Mutating a minibinder against an Apolygus lucorum DUF3421 protein

The target was a DUF3421 domain-containing protein from Apolygus lucorum.

Target sequence: MVTSPSTQIPNYPVLGGFDEQGRDLFVGRAFNNNNLLPCYVTSGSSCVFSDIGREGGNYTFEFLVGGVAFNNGPRYSWLRNHRGEIPPAAVCLGQTKDGDPLFVGRVAFENGLYIGKVIPNQGLYIGLKGTEMFFPDYELLVQ

Starting binder sequence: MLELKGFKLKDISLEELLELAKKGPSTLRSVYTPSDEKVYINVYGDNVKILSSSGRALYFRINGKKLEDIR

Co-folded model of the target and the binder:
């Protein structure tokens, strides 16, 4: 897995979505309370996640990189997913403080396409509008 | 059916896409390829962004009644 620190936008970040104003949202990960959380990188230079029922953010984060393969094709793709089913190709971008793996999902909500954490056997959680929103149907990041 | 850089998108035409740009500052639409691959279309001002489930991102600018490839 290839990541890049938040000090600058890397050459090949993974574009996962966009907000309601059409601004790009990239796939990232950030620490929060000893958890390493998949999150979406905003234009405000923070990575927005959800944790324990709330939206959070961290200005210290890593981009997922390698959105373009060695020969200019996509390295990653998105598959329909339901309630935290984890296929073999799922991208593990994070983990809980207890070492449990966290995966990456995205979902359209209103006029935005947002990225968040997928918990195995549960589904997708995203941080949005000050809260943690849950979705049982979404797309999962695979390699 | 609208075809953009090898993507065939059912249930949307170029005219419909141009109308989305006229309706407001931002719209998000999901459409499908004939093989049922989901594709998101974001239109913000004159900028059109397309994100596919295969991981492709395409960028166009509206110029009159045409789409110009910008990436």
């Amino acid at each position: 897995m290839v990541t890049s620190p938040s000090t600058q936008i890397p050459n090949y970040p993974v574009l996962g979505g966009f907000d309601e104003q059409g601004r790009d949202l990239f796939v990232g990960r950030a620490f929060n309370n000893n958890n390493l959380l998949p999150c979406y990188v905003t234009s405000g230079s923070s990575c927005v996640f959800s944790d324990i029922g709330r939206e959070g953010g961290n200005y210290t984060f890593e981009f997922l990189v390698g959105g373009v393969a060695f020969n200019n094709g996509p390295r990653y793709s998105w598959l329909r997913n339901h309630r935290g089913e984890i296929p073999p190709a799922a991208v593990c971008l994070g983990q809980t403080k207890d070492g449990d793996p966290l995966f990456v999902g995205r979902v359209a909500f209103e006029n935005g396409l947002y990225i968040g954490k997928v918990i195995p056997n549960q589904g997708l959680y995203i941080g949005l509008k000050g809260t943690e929103m849950f979705f049982p149907d979404y797309e999962l990041l695979v390699q | 059916m609208l075809e953009l850089k090898g993507f065939k998108l059912k249930d949307i035409s170029l005219e419909e896409l141009l109308e989305l740009a006229k309706k407001g500052p931002s719209t998000l639409r999901s459409v499908y390829t004939p093989s049922d691959e989901k594709v998101y279309i974001n239109v913000y001002g004159d900028n059109v962004k397309i994100l596919s489930s295969s991981g492709r991102a395409l960028y166009f600018r509206i110029n009159g009644k045409k789409l110009e490839d910008i990436r």

All structures and binding changes described here were predicted by computer, and none was measured.

The first variant carried Tyr44→Arg, at a binder strand position where tyrosine lay against the target's Gln21. In the predictions, the mutation appeared to boost binding. Arg44 kept that contact and added a hydrogen bond to the Gln21 backbone, while the binder's Ser26 moved its own hydrogen bond from the target's Glu20 to Gly22. Arginine's long, flexible donor side chain probably suited this exposed stretch of backbone. The variant became the incumbent, the design to beat.

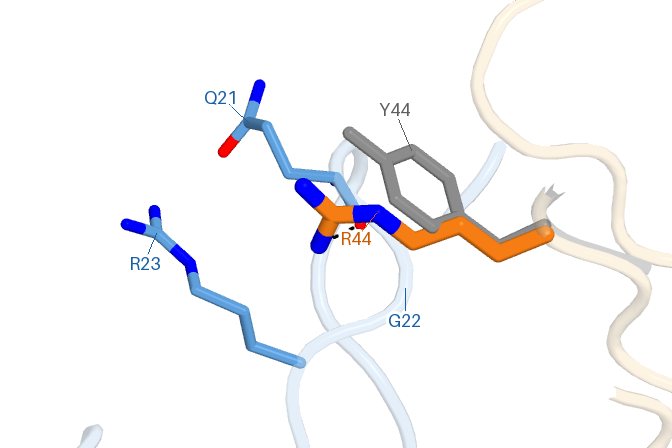
Tyr44→Arg beside the target's Gln21, Gly22 and Arg23, with the old side chain gray, the new one orange and target residues blue. In every panel, a dashed line is a polar contact in that particular model; the description keeps to bonds found in a majority of the models.

Next, Leu51→Phe replaced a strand leucine that rested on the target's Leu15 and Phe18. For this binder, the mutation was predicted to hinder binding severely. No reliable placement on the target emerged, so there were no contacts to explain why the ring fared poorly among these neighbors. Leu51 stayed.

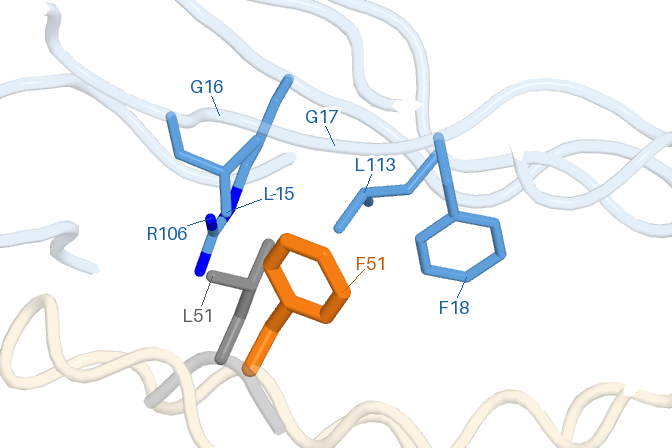
Leu51→Phe with the target's Leu15, Phe18, Arg106 and Leu113.

Tyr32→Ile altered a strand residue that only grazed the target's Arg80. Bearing this mutation, the binder was expected to bind less strongly. Ile32 made no consistent contact, and the binder's Ser53 lost its hydrogen bond to the target's Glu139. Tyrosine may have supported the edge of the interface indirectly, and it was retained.

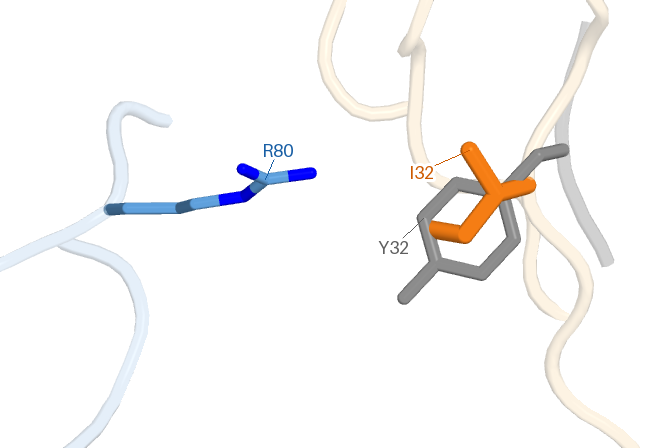
Tyr32→Ile near the target's Arg80.

Ser53→Pro and Ser54→Asp came together in a binder loop. Ser53 had formed a backbone-to-backbone hydrogen bond with the target's Trp78, plus the bond to Glu139, while Ser54 brushed Pro74, Tyr76 and Ser77. Swapped into the incumbent, the pair impaired predicted binding. Both hydrogen bonds disappeared, and the new residues made only glancing contacts. The loop probably sat less well in this variant, which was dropped, though neither mutation could be blamed individually.

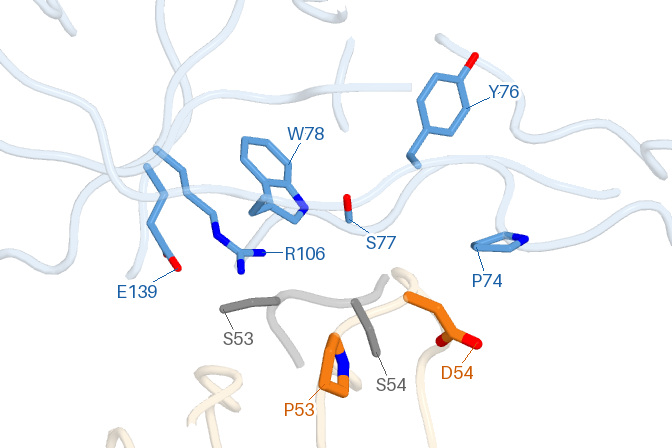
Ser53→Pro and Ser54→Asp with the target's Pro74, Tyr76, Ser77, Trp78 and Glu139.

Ser53→Tyr changed the same serine, with its bonds to the target's Trp78 and Glu139, on its own. In the model, it appeared to compromise binding badly. The backbone bond survived, but the Glu139 bond went and the ring found nothing to pack against. A bulky side chain may have been hard to accommodate in this loop. The incumbent stood.

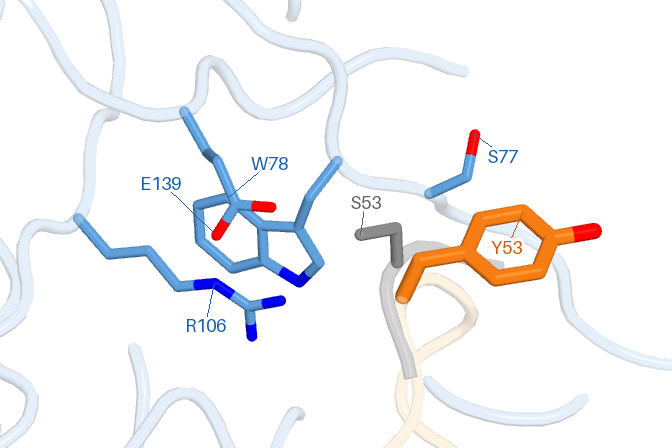
Ser53→Tyr with the target's Ser77, Trp78, Arg106 and Glu139.

The following variant combined Thr27→Lys and Leu51→Ile. Thr27 had skimmed the target's Asn111, and Leu51 lay on Leu15 and Phe18. For this binder, the pair was computed to be roughly binding-neutral. Lys27 remained peripheral, and Ile51 kept leucine's partners while reaching Leu113. The binder's Ser53 lost its Glu139 bond but settled against Trp78. Small gains and losses may have canceled, and neither mutation was adopted.

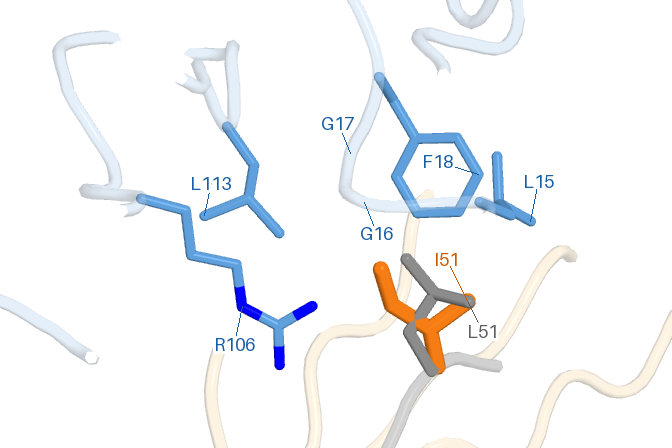
Leu51→Ile with the target's Leu15, Phe18 and Leu113.

Leu51→Tyr again replaced the leucine facing the target's Leu15 and Phe18. With this mutation, the binder was predicted to bind far less strongly, and it was discarded. The model found no dependable pose, leaving the cause open, although burying a hydroxyl against a nonpolar patch is generally costly.

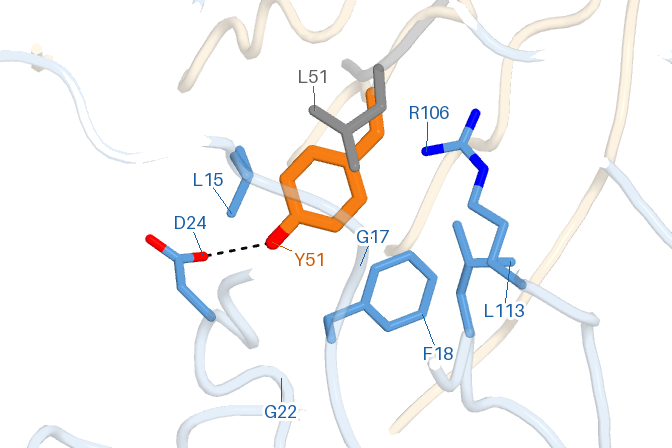
Leu51→Tyr with the target's Leu15, Phe18, Asp24 and Leu113.

Asn42→Arg, Leu51→Phe, Ser54→Asp and Ala57→Val were then introduced together. On the target, Asn42 had touched Phe18, and Leu51 both Leu15 and Phe18. Ser54 had lightly met Pro74, Tyr76 and Ser77, and Ala57 had just reached Leu15 and Val68. Placed in the incumbent, the set boosted predicted binding. Arg42 kept Phe18, lay along Gly22 and hydrogen-bonded to its backbone. Phe51 spread across Leu15, Gly16, Gly17, Phe18 and Leu113, Val57 packed against Leu15, and Asp54 stayed marginal. The binder's Arg56 also gained contact with the target's Pro74.

Glycines leave a flat surface that can suit an aromatic ring. Since Phe51 had done badly alone, its fit probably depended on the accompanying mutations, but no single one could take the credit. All four entered the new incumbent.

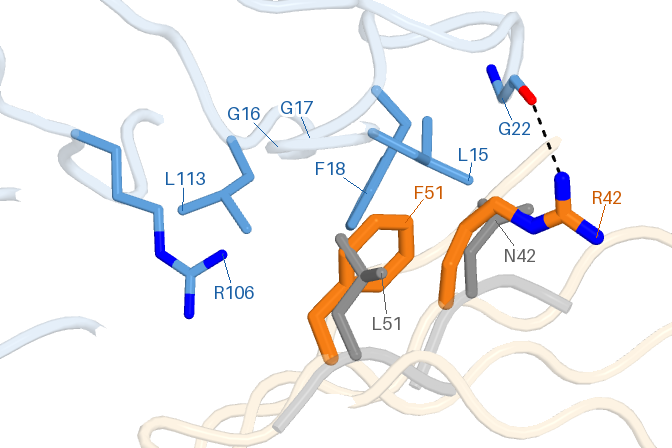
Leu51→Phe and Asn42→Arg with the target's Leu15, Gly16, Gly17, Phe18, Gly22 and Leu113.

Asp54→Ala removed the new loop carboxylate, which only skirted the target's Pro74, Tyr76 and Ser77. In the predictions, it appeared to compromise binding greatly. Ala54 made the same faint contacts, and the binder's Tyr40 lost touch with the target's Arg106. This hardly explained so large a drop, though a polar side chain might have helped shape the loop. Asp54 was kept.

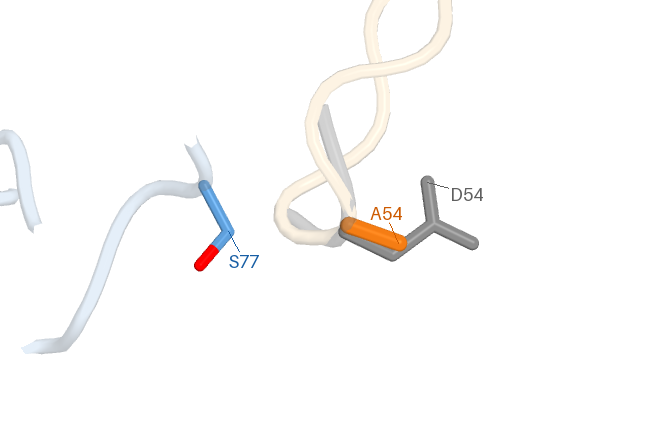
Asp54→Ala near the target's Ser77.

Gly24→Asn was paired with Leu28→Val. The loop glycine had no regular partner, whereas Leu28, on a strand, packed against the target's Phe18, Ala108, Asn111 and Gly112 and made a backbone hydrogen bond to Asn111. For this binder, the pair was expected to hinder binding sharply. Asn24 found no partner either, and Val28 retained only its packing with Phe18 and Asn111. Valine was plausibly too short, although losing a flexible glycine could also have mattered. Both were set aside.

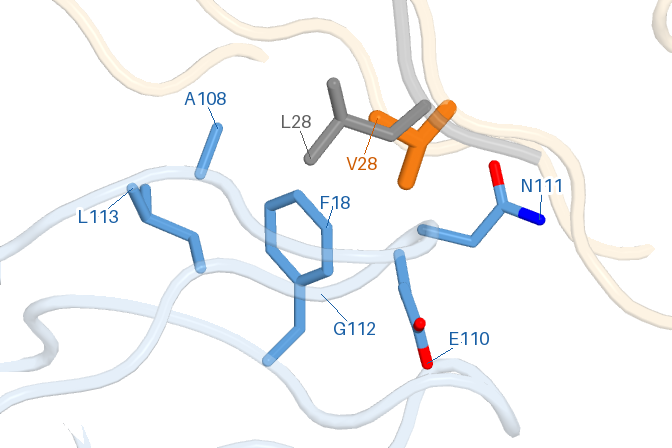
Leu28→Val with the target's Phe18, Ala108, Asn111 and Gly112.

Another variant brought Lys38→Glu, Tyr40→Lys, Arg42→Leu and Phe51→Leu, all on strands. Lys38 had grazed the target's Glu139, while Tyr40 hydrogen-bonded to it and packed against Arg106, Ala108 and Leu113. Arg42 held Phe18 and Gly22, and Phe51 covered Leu15 through Phe18 and Leu113. Bearing these mutations, the binder was modeled as binding much less strongly. Glu38 and Lys40 formed salt bridges with the target's Arg80 and Glu139, respectively, but each also sat near a like charge. Lys40 packed only against Leu113, Leu42 lacked the Gly22 hydrogen bond, and Leu51 covered less surface. The new charge pairs apparently could not offset these costs, and the incumbent remained.

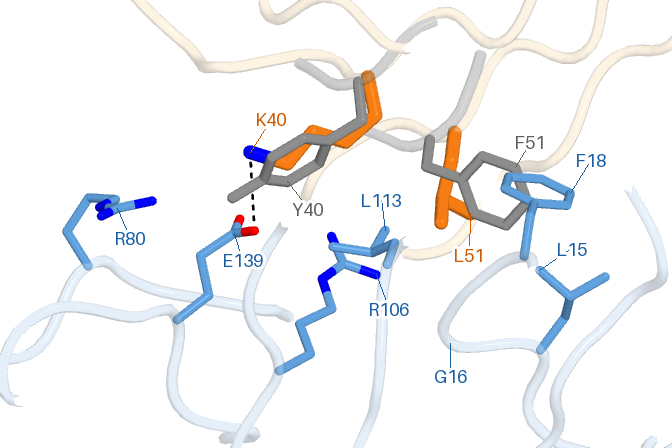
Phe51→Leu and Tyr40→Lys with the target's Leu15, Phe18, Arg80, Leu113 and Glu139.

Phe51→Leu was also tried with Asp54→Thr, changing the ring over the target's Leu15 through Phe18 and Leu113, and the aspartate beside Pro74, Tyr76 and Ser77. Swapped into the incumbent, the pair left predicted binding essentially unaltered. Leu51 touched just Leu15 and Phe18, and Thr54 stayed peripheral. The binder's Lys49 gained packing with the target's Phe18, perhaps compensating. Neither the ring nor the negative charge seemed indispensable here, but without a gain Phe51 and Asp54 stayed.

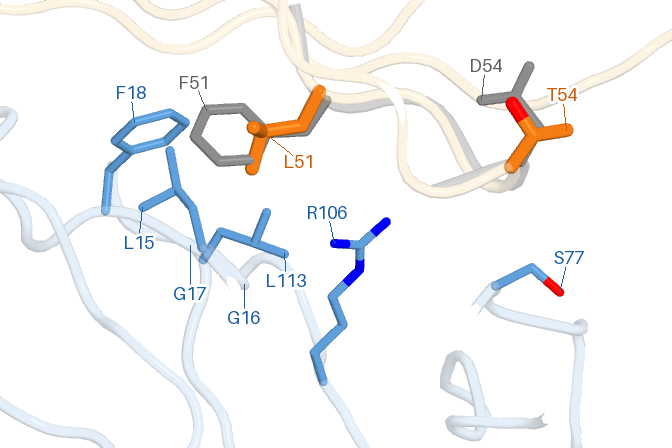
Phe51→Leu and Asp54→Thr with the target's Leu15, Phe18, Ser77 and Leu113.

Pro34→Asp and Ser53→Pro altered two binder loops. Pro34 had no lasting target contact, and Ser53 by now held only its backbone bond to the target's Trp78. In the model, the pair appeared to boost binding. Asp34 stayed clear of the target, and this time Pro53 preserved the Trp78 bond, which proline can accept through its carbonyl. The binder's Tyr40 and Ser52 lost contact with the target's Arg106, so new contacts did not explain the gain. Proline may have stiffened the loop in a useful shape, or Asp34 may have acted indirectly. Both were carried forward.

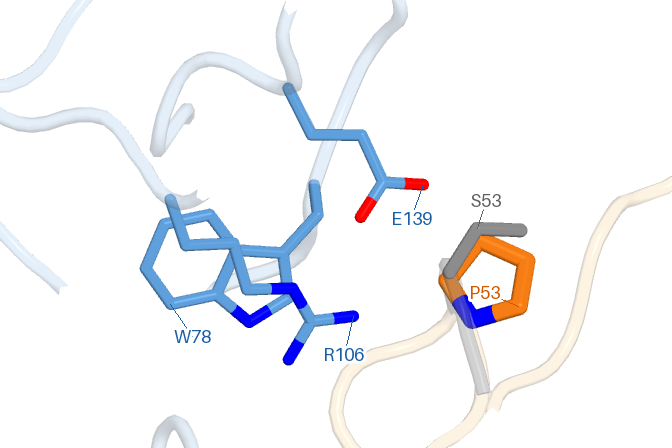
Ser53→Pro with the target's Trp78, Arg106 and Glu139.

Ser26→Asn, Ile41→Lys, Arg44→Val and Arg71→His came next. Ser26 and Arg44 had gripped the target's Gln21 and Gly22 through packing and hydrogen bonds to their backbone. Ile41 brushed Phe18, and the terminal Arg71 had no stable contact. For this binder, the set was predicted to hinder binding heavily. Asn26 and Val44 lost those hydrogen bonds and made only slight contacts, while Lys41 and His71 added nothing. The binder's Leu28 also lost its bond to the target's Asn111. Releasing Gln21 and Gly22 was a likely cause, though not an isolated one, and the variant was dropped.

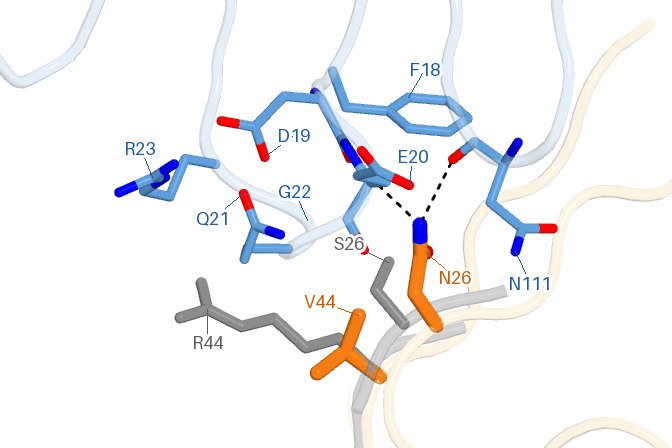
Ser26→Asn and Arg44→Val with the target's Phe18, Glu20, Gln21, Gly22 and Asn111.

Tyr40→Arg replaced the tyrosine that packed against the target's Ala108, Leu113 and Glu139 and hydrogen-bonded to the last of these. Carrying it, the binder was expected to bind far less strongly. No trustworthy pose was obtained, so any explanation was tentative. As with lysine, a flexible cation probably substituted poorly for the ring, especially near the target's Arg80 and Arg106. Tyr40 was retained.

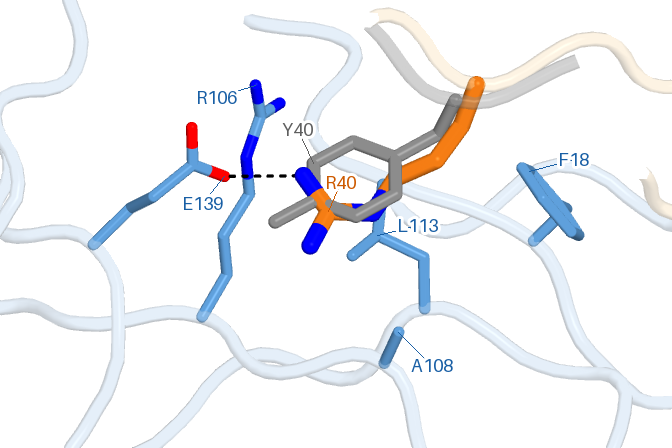
Tyr40→Arg with the target's Arg106, Ala108, Leu113 and Glu139.

Leu28→Phe came with Arg71→Leu. Leu28 nestled among the target's Phe18, Ala108, Asn111 and Gly112, while Arg71 had no steady partner. Introduced into the incumbent, the pair impaired computed binding. Phe28 lost the Gly112 contact and the backbone bond to Asn111, and Leu71 remained unengaged. The binder's Arg42 gained a salt bridge with the target's Asp24, but the larger ring probably fitted its site less well. Neither mutation was kept.

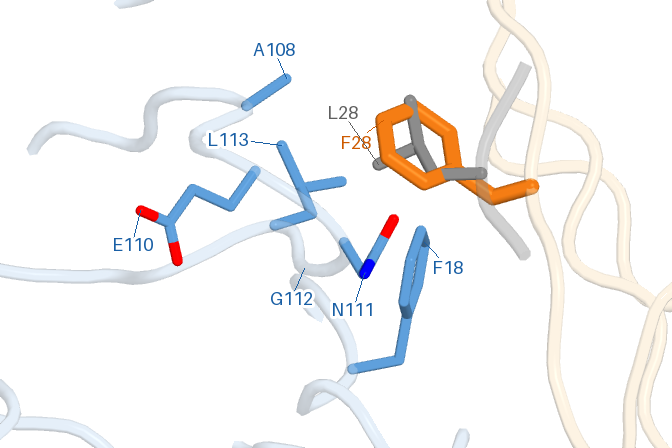
Leu28→Phe with the target's Phe18, Ala108, Asn111 and Gly112.

Leu28→Val and Phe51→Leu shrank two side chains that shared the target's Phe18, the first also reaching Ala108, Asn111 and Gly112, the second Leu15 through Gly17 and Leu113. In the predictions, the pair appeared to compromise binding severely and was not adopted. Val28 touched only Phe18, and Leu51 only Leu15 and Phe18. Because Phe51→Leu had been tolerated alongside Thr54, and both Val28 variants fared badly, valine was the likelier cause.

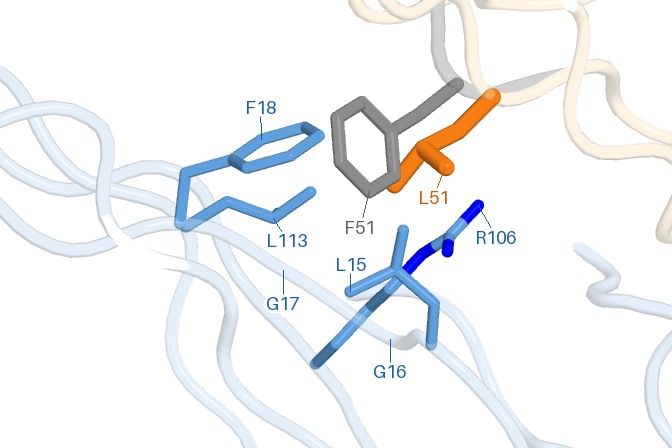
Phe51→Leu with the target's Leu15, Gly16, Gly17, Phe18 and Leu113.

The best design overall carried Pro34→Asp, Asn42→Arg, Tyr44→Arg, Leu51→Phe, Ser53→Pro, Ser54→Asp and Ala57→Val. It was predicted to bind far better than the starting binder, with a confidently modeled interface.

Final binder sequence: MLELKGFKLKDISLEELLELAKKGPSTLRSVYTDSDEKVYIRVRGDNVKIFSPDGRVLYFRINGKKLEDIR

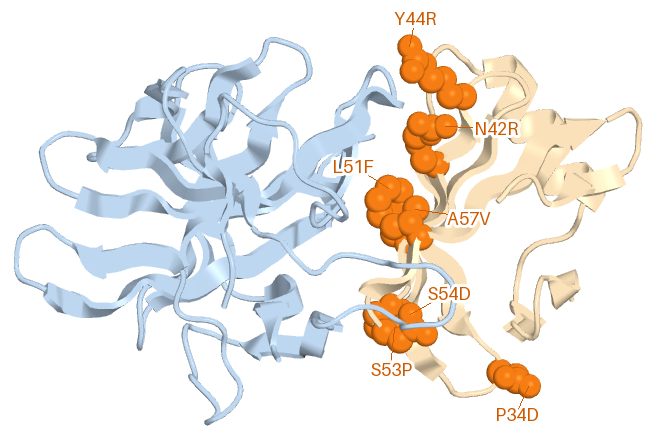
The whole final complex, with the target pale blue, the binder pale orange and side chains that differ from the start as orange spheres.

The predictions favored a binder that covered the target's Leu15, Phe18 and Leu113 with well-fitted nonpolar side chains. Leucine suited binder position 28, and tyrosine at 40 combined packing with a hydrogen bond to the target's Glu139. Position 51 took leucine, isoleucine or phenylalanine, the last only in designs that also had Arg42, Asp54 and Val57. Around this core, the binder's Ser26, Arg42 and Arg44 bonded to the target's backbone at Gln21 and Gly22, and Lys49 paired with the target's Asp24. At the other edge, the favored binder held the target's Trp78 through the backbone of Pro53, kept a polar residue at 54 and rested Arg56 on the target's Pro74.

The predictions disfavored designs with valine or phenylalanine at binder position 28, a positive charge at 40, tyrosine at 51 or 53, isoleucine at 32 or alanine at 54, as well as those that gave up the hydrogen bonds to the target's Gln21 and Gly22. They also favored judging mutations in context, since Phe51, Pro53 and Asp54 each appeared in a losing variant before joining the best design.